# Designing a minibinder for a Bacteroidota RNA methyltransferase

Target RNA methyltransferase: MQKLPHNDIVRISPNNLSTTERHPIVLLLDNIRSAHNVGSSLRSADGALIEQVILSGYSPSPDHKSAMKTALGAQDFVPWTQSVDPAQTIRDYKKKGYIIAALEITDSPTQVDELSMSHFPLLLIAGNEVNGVSDEIMNLCDLSIEIPQYGAKQSLNVSVAVGIALFNLVERYRSFAQPNLV

Starting binder: DSSLIEALKLFLRFMEAQVKEYKEDDDNDEEALKALKEYVTEVIEYFEENAGEDEEYAEIAKEFKELLKLLRQ

Co-folded model of the target and the binder:
Amino acid sequence: MQKLPHNDIVRISPNNLSTTERHPIVLLLDNIRSAHNVGSSLRSADGALIEQVILSGYSPSPDHKSAMKTALGAQDFVPWTQSVDPAQTIRDYKKKGYIIAALEITDSPTQVDELSMSHFPLLLIAGNEVNGVSDEIMNLCDLSIEIPQYGAKQSLNVSVAVGIALFNLVERYRSFAQPNLV
Amino acid sequence: DSSLIEALKLFLRFMEAQVKEYKEDDDNDEEALKALKEYVTEVIEYFEENAGEDEEYAEIAKEFKELLKLLRQ
Repeated sequence: MQKLPHNDIVRISPNNLSTTERHPIVLLLDNIRSAHNVGSSLRSADGALIEQVILSGYSPSPDHKSAMKTALGAQDFVPWTQSVDPAQTIRDYKKKGYIIAALEITDSPTQVDELSMSHFPLLLIAGNEVNGVSDEIMNLCDLSIEIPQYGAKQSLNVSVAVGIALFNLVERYRSFAQPNLV
Repeated sequence: DSSLIEALKLFLRFMEAQVKEYKEDDDNDEEALKALKEYVTEVIEYFEENAGEDEEYAEIAKEFKELLKLLRQ
């Protein structure tokens, strides 16, 4: 029995965009401890057809053995890079016009359904499994995005939160994107 | 109508494809299977904790539970 090619994996197609264009979303994984969380986040980034994944700090490389086991080939399809200075990387994206969003619980979260076209392109930051996004990085953010959580469990695994957030952001973007054919 | 619900349906279809590809791939090992089971379990817990009276969350959670059964086979 032959293995199916990776290109048979279901990816969302943007409304009114070519299937080769990526959604205007970048994911920065800063100080992720677990190679499994990096791989799972790459899998979600590939499935959501986002622009790029950036890894910084202690985050394992996407070609790490354990990251590849959970990425299931996504490391070969979604663009990824490493950053030695995440704060400078964020400033560079601000200069390009990106909105900088932390995936964090804060006292003033933005829900994804509150975003508008002006919030794209967007850089989403996910941080350390224990400590979250550092204060230095939070000070560079324009807003925070929270995945709603009302039960007794106080934390969601970061790679699951990334998966939900990326698909939510992509679907939000698609809900008001105009045909590119104008 | 809700962009979150539509996003979660697409997330489900993506995960269905991932589970199918994993089950068909003889090269995957027990570490990958364990991680995928844990991931799907965390997703189910999220939907169940946040479903409240939302029928669509409950339906999505049910479909993720079917994925977990496939991974356990």

All structures and binding effects here are computed predictions, not experimental measurements.

## p.Phe14Tyr, p.Met15Arg and p.Asp25Asn

Q: Binder Phe14 rests against target Arg43, Ser44, Gly47 and Phe167, Met15 grazes Arg43, and Asp25 forms a salt bridge with Lys3. Could these swaps weaken the interaction?

A: Yes, a large weakening is predicted. Arg15 hydrogen-bonds to target Ser44 and the Ser40 backbone, but Tyr14 keeps only Gly47 and Phe167, and Asn25 loses the bridge. The losses may outweigh the new bonds, though no swap can be singled out.

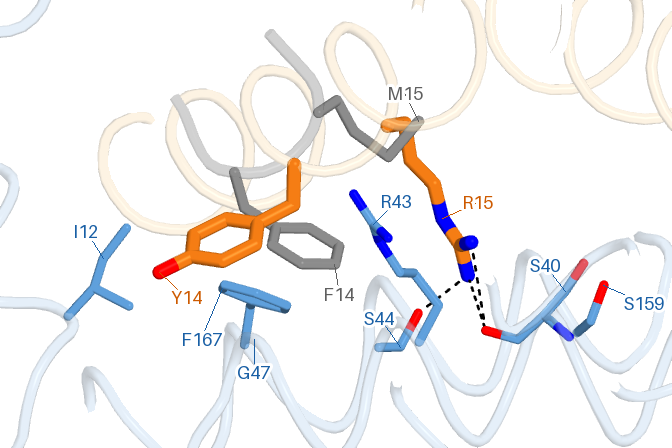
p.Phe14Tyr and p.Met15Arg near target Ser40, Arg43, Ser44 and Phe167, with old side chains gray, new ones orange and target residues blue. Throughout, dashed lines are the polar contacts of just the one model drawn; the text goes by what most predictions agree on, which may be fewer bonds.

## p.Glu31Lys, p.Glu45Ala and p.Tyr46Arg

Q: On the binder's second helix, Glu31 hydrogen-bonds to target His36 and Ser66, Glu45 pairs with Lys153, and Tyr46 lies against Ile147, Leu156 and Ile164. Does binding survive these swaps intact?

A: No, predicted binding falls sharply, and the variant cannot be placed reliably. Adding positive charge near target Lys69 and a hydrophobic patch while removing a salt bridge is a plausible combined cause.

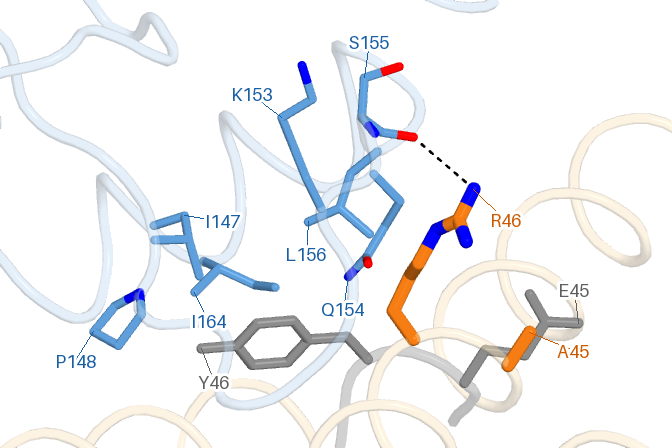
p.Tyr46Arg and p.Glu45Ala near target Ile147, Lys153, Leu156 and Ile164.

## p.Ala7Gly, p.Phe14Met and p.Gln18Asp

Q: On the binder's first helix, Ala7 touches target Asn168 and Glu171, Phe14 sits between Arg43 and Phe167, and Gln18 hydrogen-bonds to Arg43. How do these swaps affect the thermodynamic favourability of binding?

A: It is predicted to be about the same, so the starting binder remains the working design. Gly7 makes little contact, Met14 keeps most of phenylalanine's partners, and Asp18 forms a salt bridge with target Arg43. Gains and losses may cancel.

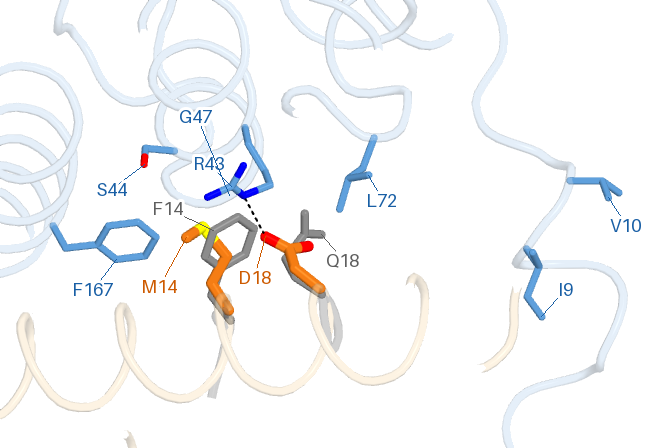
p.Phe14Met and p.Gln18Asp near target Arg43, Ser44, Gly47 and Phe167.

## p.Phe11Ile

Q: Binder Phe11 covers target Gly163, Ile164 and Phe167. Does p.Phe11Ile help, hurt or leave binding unchanged?

A: It hurts predicted binding badly. Ile11 no longer reaches target Gly163. Glycine leaves room on a helix surface, which a flat ring probably fills better than a shorter, branched side chain.

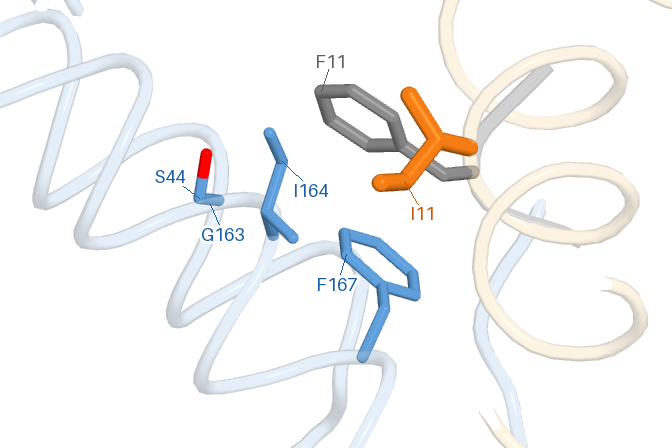
p.Phe11Ile near target Gly163, Ile164 and Phe167.

## p.Asp25Trp

Q: Asp25, in a binder loop, pairs with target Lys3. Does p.Asp25Trp impair binding?

A: Yes, severely in the prediction. Trp25 leans on target Leu72, which apparently cannot make up for losing the charge pair.

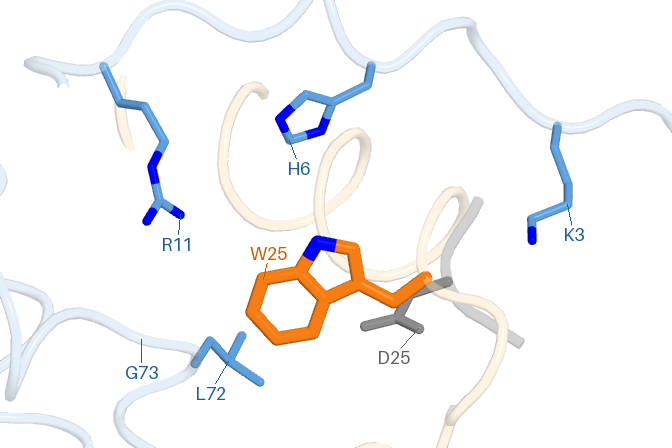
p.Asp25Trp near target Lys3 and Leu72.

## p.Ser3Lys, p.Ala7Glu and p.Tyr39Phe

Q: Binder Ser3 brushes target Asn168 and Glu171, and Ala7 sits against both. Tyr39 contacts Ser40, Ser159 and Val160, hydrogen-bonding to the Ser159 backbone. Could these swaps weaken the interaction?

A: Yes, it is expected to be far weaker, and no dependable complex emerges. Glu7 might crowd the site and repel target Glu171, but the swaps' effects cannot be separated.

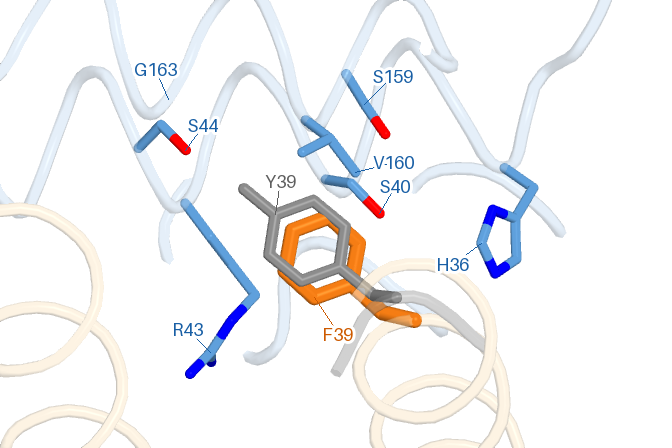
p.Tyr39Phe near target Ser40, Ser159 and Val160.

## p.Tyr46Ala

Q: Binder Tyr46 contacts target Ile147, Leu156 and Ile164 and hydrogen-bonds to the Pro148 backbone. Does binding survive p.Tyr46Ala intact?

A: No, it is predicted to weaken. Ala46 only skims target Leu156, so a methyl group seems too small to cover this hydrophobic patch, and the hydrogen bond is gone.

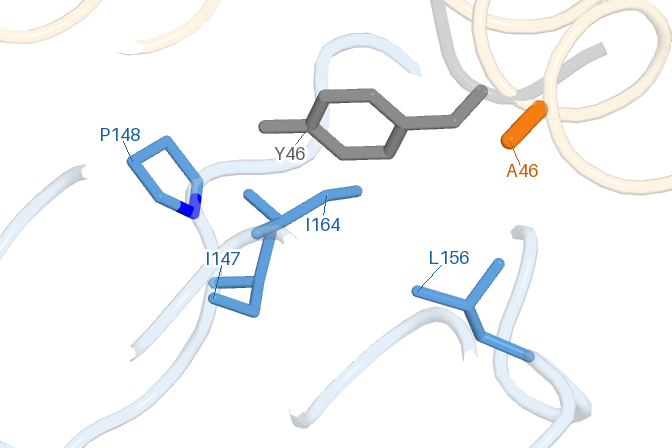
p.Tyr46Ala near target Ile147, Pro148, Leu156 and Ile164.

## p.Met15Phe

Q: Binder Met15 only grazes target Arg43. How does p.Met15Phe affect the favourability of binding?

A: It goes down in the model. Phe15 presses against target Arg43, while binder Gln18 loses its hydrogen bond to that arginine and Phe14 loses target Ser44. The ring may disturb its neighbours.

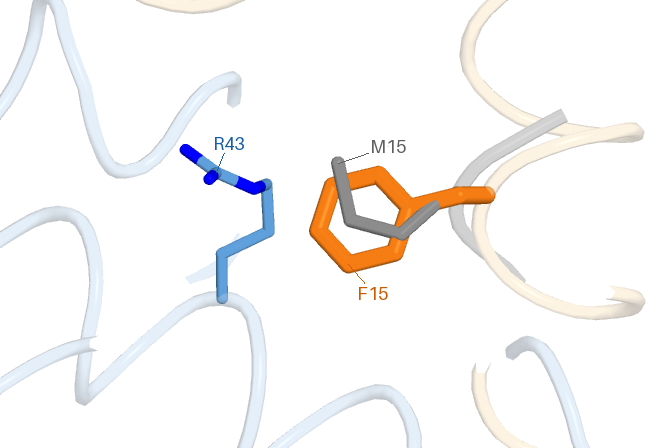
p.Met15Phe near target Arg43.

## p.Gly52Glu

Q: Gly52, in the binder's second helix, makes no lasting contact with the target. Is p.Gly52Glu helpful, harmful or neutral?

A: It helps predicted binding, and this variant becomes the working design. Glu52 does not engage the target either, so contacts do not explain the gain. Glutamate favours helices more than glycine does and may steady the binder.

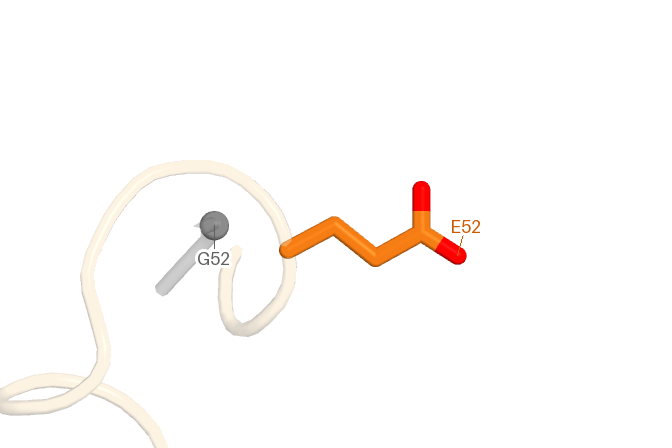
p.Gly52Glu, with no target residue close enough to draw.

## p.Val43Ser

Q: Binder Val43 rests on target Val160. Does p.Val43Ser impair binding?

A: No, predicted binding improves, and the swap is kept. Ser43 hardly reaches target Val160, but binder Glu31, Ala35 and Tyr39 gain contacts with target Ser66, Thr70 and Ser44, respectively. A smaller side chain may let the helix settle differently.

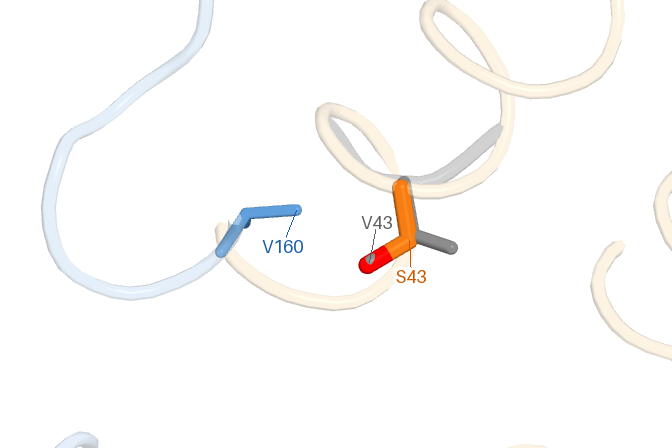
p.Val43Ser near target Val160.

## p.Phe11Tyr

Q: Binder Phe11 still covers target Gly163, Ile164 and Phe167. Could p.Phe11Tyr weaken the interaction?

A: Yes, it is predicted to weaken greatly. Tyr11 keeps all those partners, but binder Tyr39 loses its bond to the target Ser159 backbone. The site may lack room or a partner for the added hydroxyl. Together with the isoleucine result, this suggests a need for both ring shape and nonpolar character.

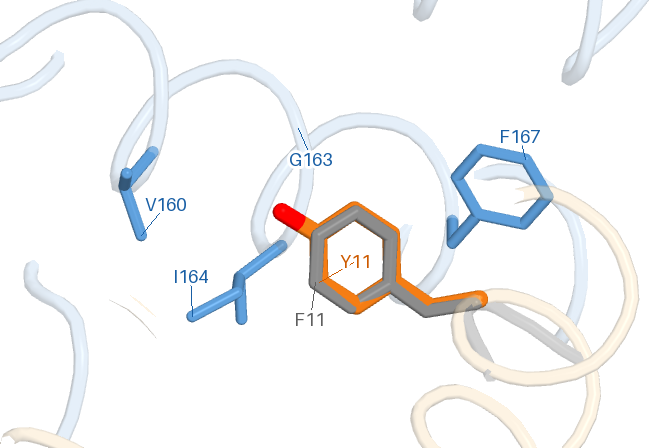
p.Phe11Tyr near target Val160, Gly163, Ile164 and Phe167.

## p.Tyr46Ala in the updated design

Q: In the working design, Tyr46 touches target Gln149 as well as its earlier partners. Does binding survive p.Tyr46Ala intact here?

A: No, the predicted loss is large. Ala46 again barely reaches target Leu156, and binder Glu31 loses its hold on target His36. Tyr46 probably helps seat the whole helix.

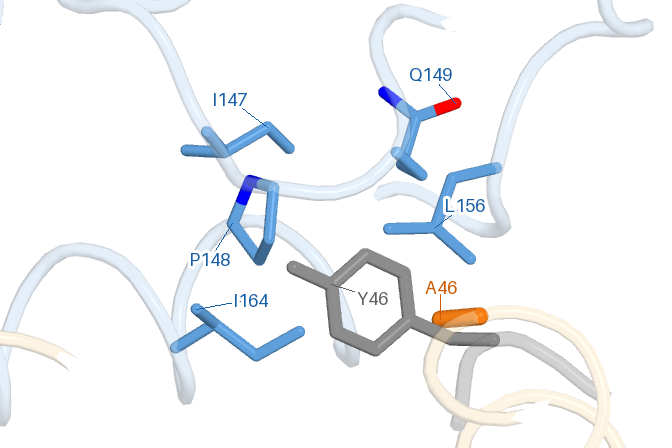
p.Tyr46Ala near target Ile147, Pro148, Gln149, Leu156 and Ile164.

## p.Leu10Gly, p.Phe14Met and p.Tyr39Phe

Q: Binder Leu10 touches target Ile12, Phe167 and Glu171, Phe14 spans Val10, Arg43, Ser44, Gly47 and Phe167, and Tyr39 hydrogen-bonds to Ser44 and the Ser159 backbone. How do these swaps affect the favourability of binding?

A: It is computed to go up, and all three join the working design. Gly10 makes little contact, Met14 keeps target Ser44, Gly47 and Phe167, and Phe39 keeps its packing without the hydrogen bonds. Binder Ala7 gains target Phe167, and Gln18 gains a bond to the target Arg43 backbone. Less bulk may allow a closer fit, though the credit belongs to the set.

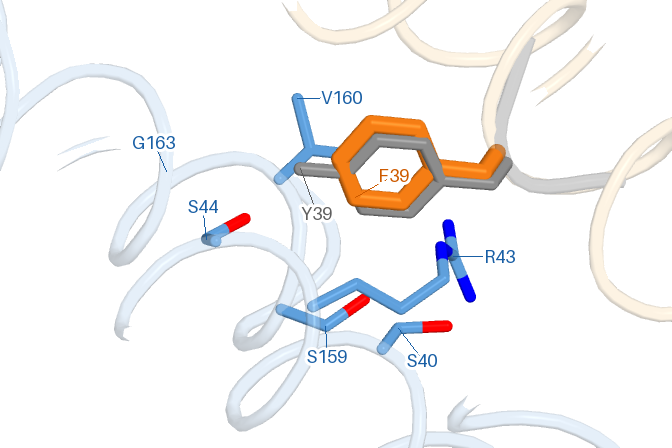
p.Tyr39Phe near target Ser40, Ser44, Ser159 and Val160.

## p.Ser3Ile, p.Gln18Asp and p.Ala32Glu

Q: Binder Ser3 brushes target Glu171, Gln18 hydrogen-bonds to both side chain and backbone of Arg43, and Ala32 skims Lys69 and Leu72. Do these swaps help, hurt or make no difference?

A: They hurt predicted binding greatly, leaving the variant's placement uncertain. Aspartate cannot replace glutamine as a hydrogen-bond donor, but Asp18 appeared in a neutral variant earlier, so the cause remains open.

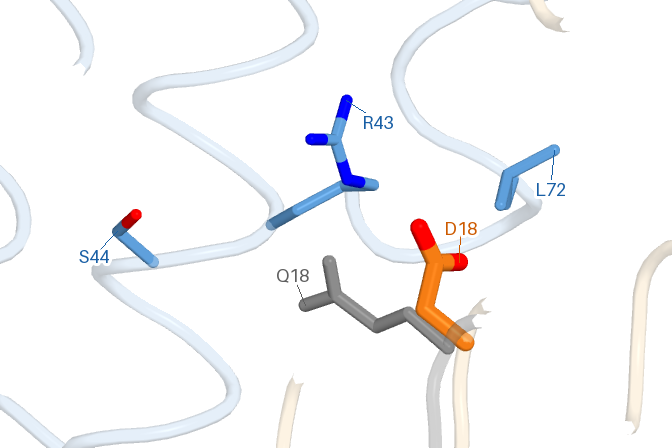
p.Gln18Asp, laid onto the earlier design's pose, near target Arg43, Ser44 and Leu72.

## p.Gly10Leu, p.Gln18Leu and p.Glu21Ser

Q: Binder Gly10 and Glu21 lightly touch target Phe167 and Leu72, respectively, while Gln18 bonds to Arg43. Do these swaps impair binding?

A: Yes, the predicted impairment is large, and they are dropped. Leu10 regains its old contacts and Ser21 grazes target His6, but Leu18 meets target Arg43 without hydrogen bonds. Losing those bonds and restoring bulk at position 10 may both contribute.

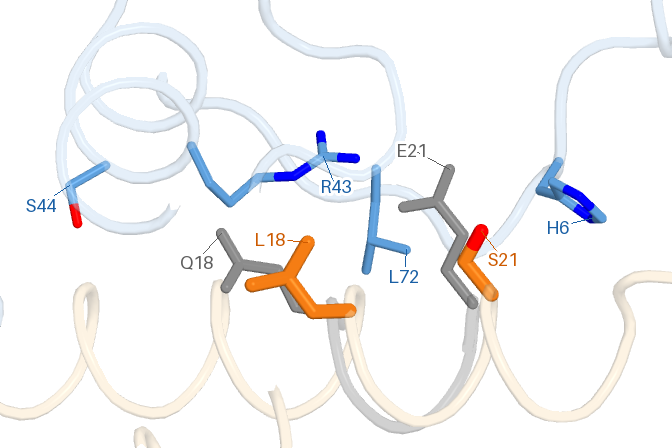
p.Gln18Leu and p.Glu21Ser near target His6, Arg43, Ser44 and Leu72.

## What this target wants

The best design carries p.Leu10Gly, p.Phe14Met, p.Tyr39Phe, p.Val43Ser and p.Gly52Glu. It is predicted to bind far better than the starting binder, with a confidently modelled interface.

Final binder: DSSLIEALKGFLRMMEAQVKEYKEDDDNDEEALKALKEFVTESIEYFEENAEEDEEYAEIAKEFKELLKLLRQ

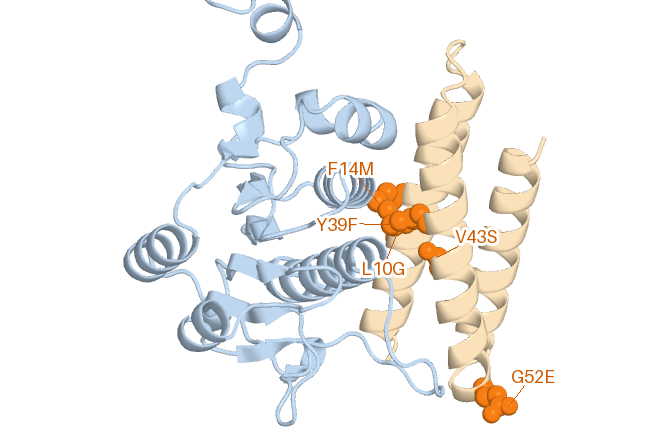
The final complex, with the target pale blue, the binder pale orange and the changed side chains as orange spheres.

The predictions favour two aromatic anchors on the binder: Phe11 over target Gly163, Ile164 and Phe167, and Tyr46 against target Ile147 and Leu156, bonded to the Pro148 backbone. Binder Met14 and Phe39 add nonpolar packing, and Gln18 supplies hydrogen bonds to target Arg43.

Acidic binder residues meet the target's lysines: Asp29 and Glu31 at Lys69, and Glu42 and Glu45 at Lys153, though none was tested alone. The predictions also favour serine at binder position 43, glutamate at 52 and, alongside Met14 and Phe39, glycine at 10.

They argue against isoleucine or tyrosine at binder position 11, alanine at 46, phenylalanine at 15 and tryptophan at 25. Extra contacts alone do not assure better predicted binding, and trimming side chains around the anchors can improve it.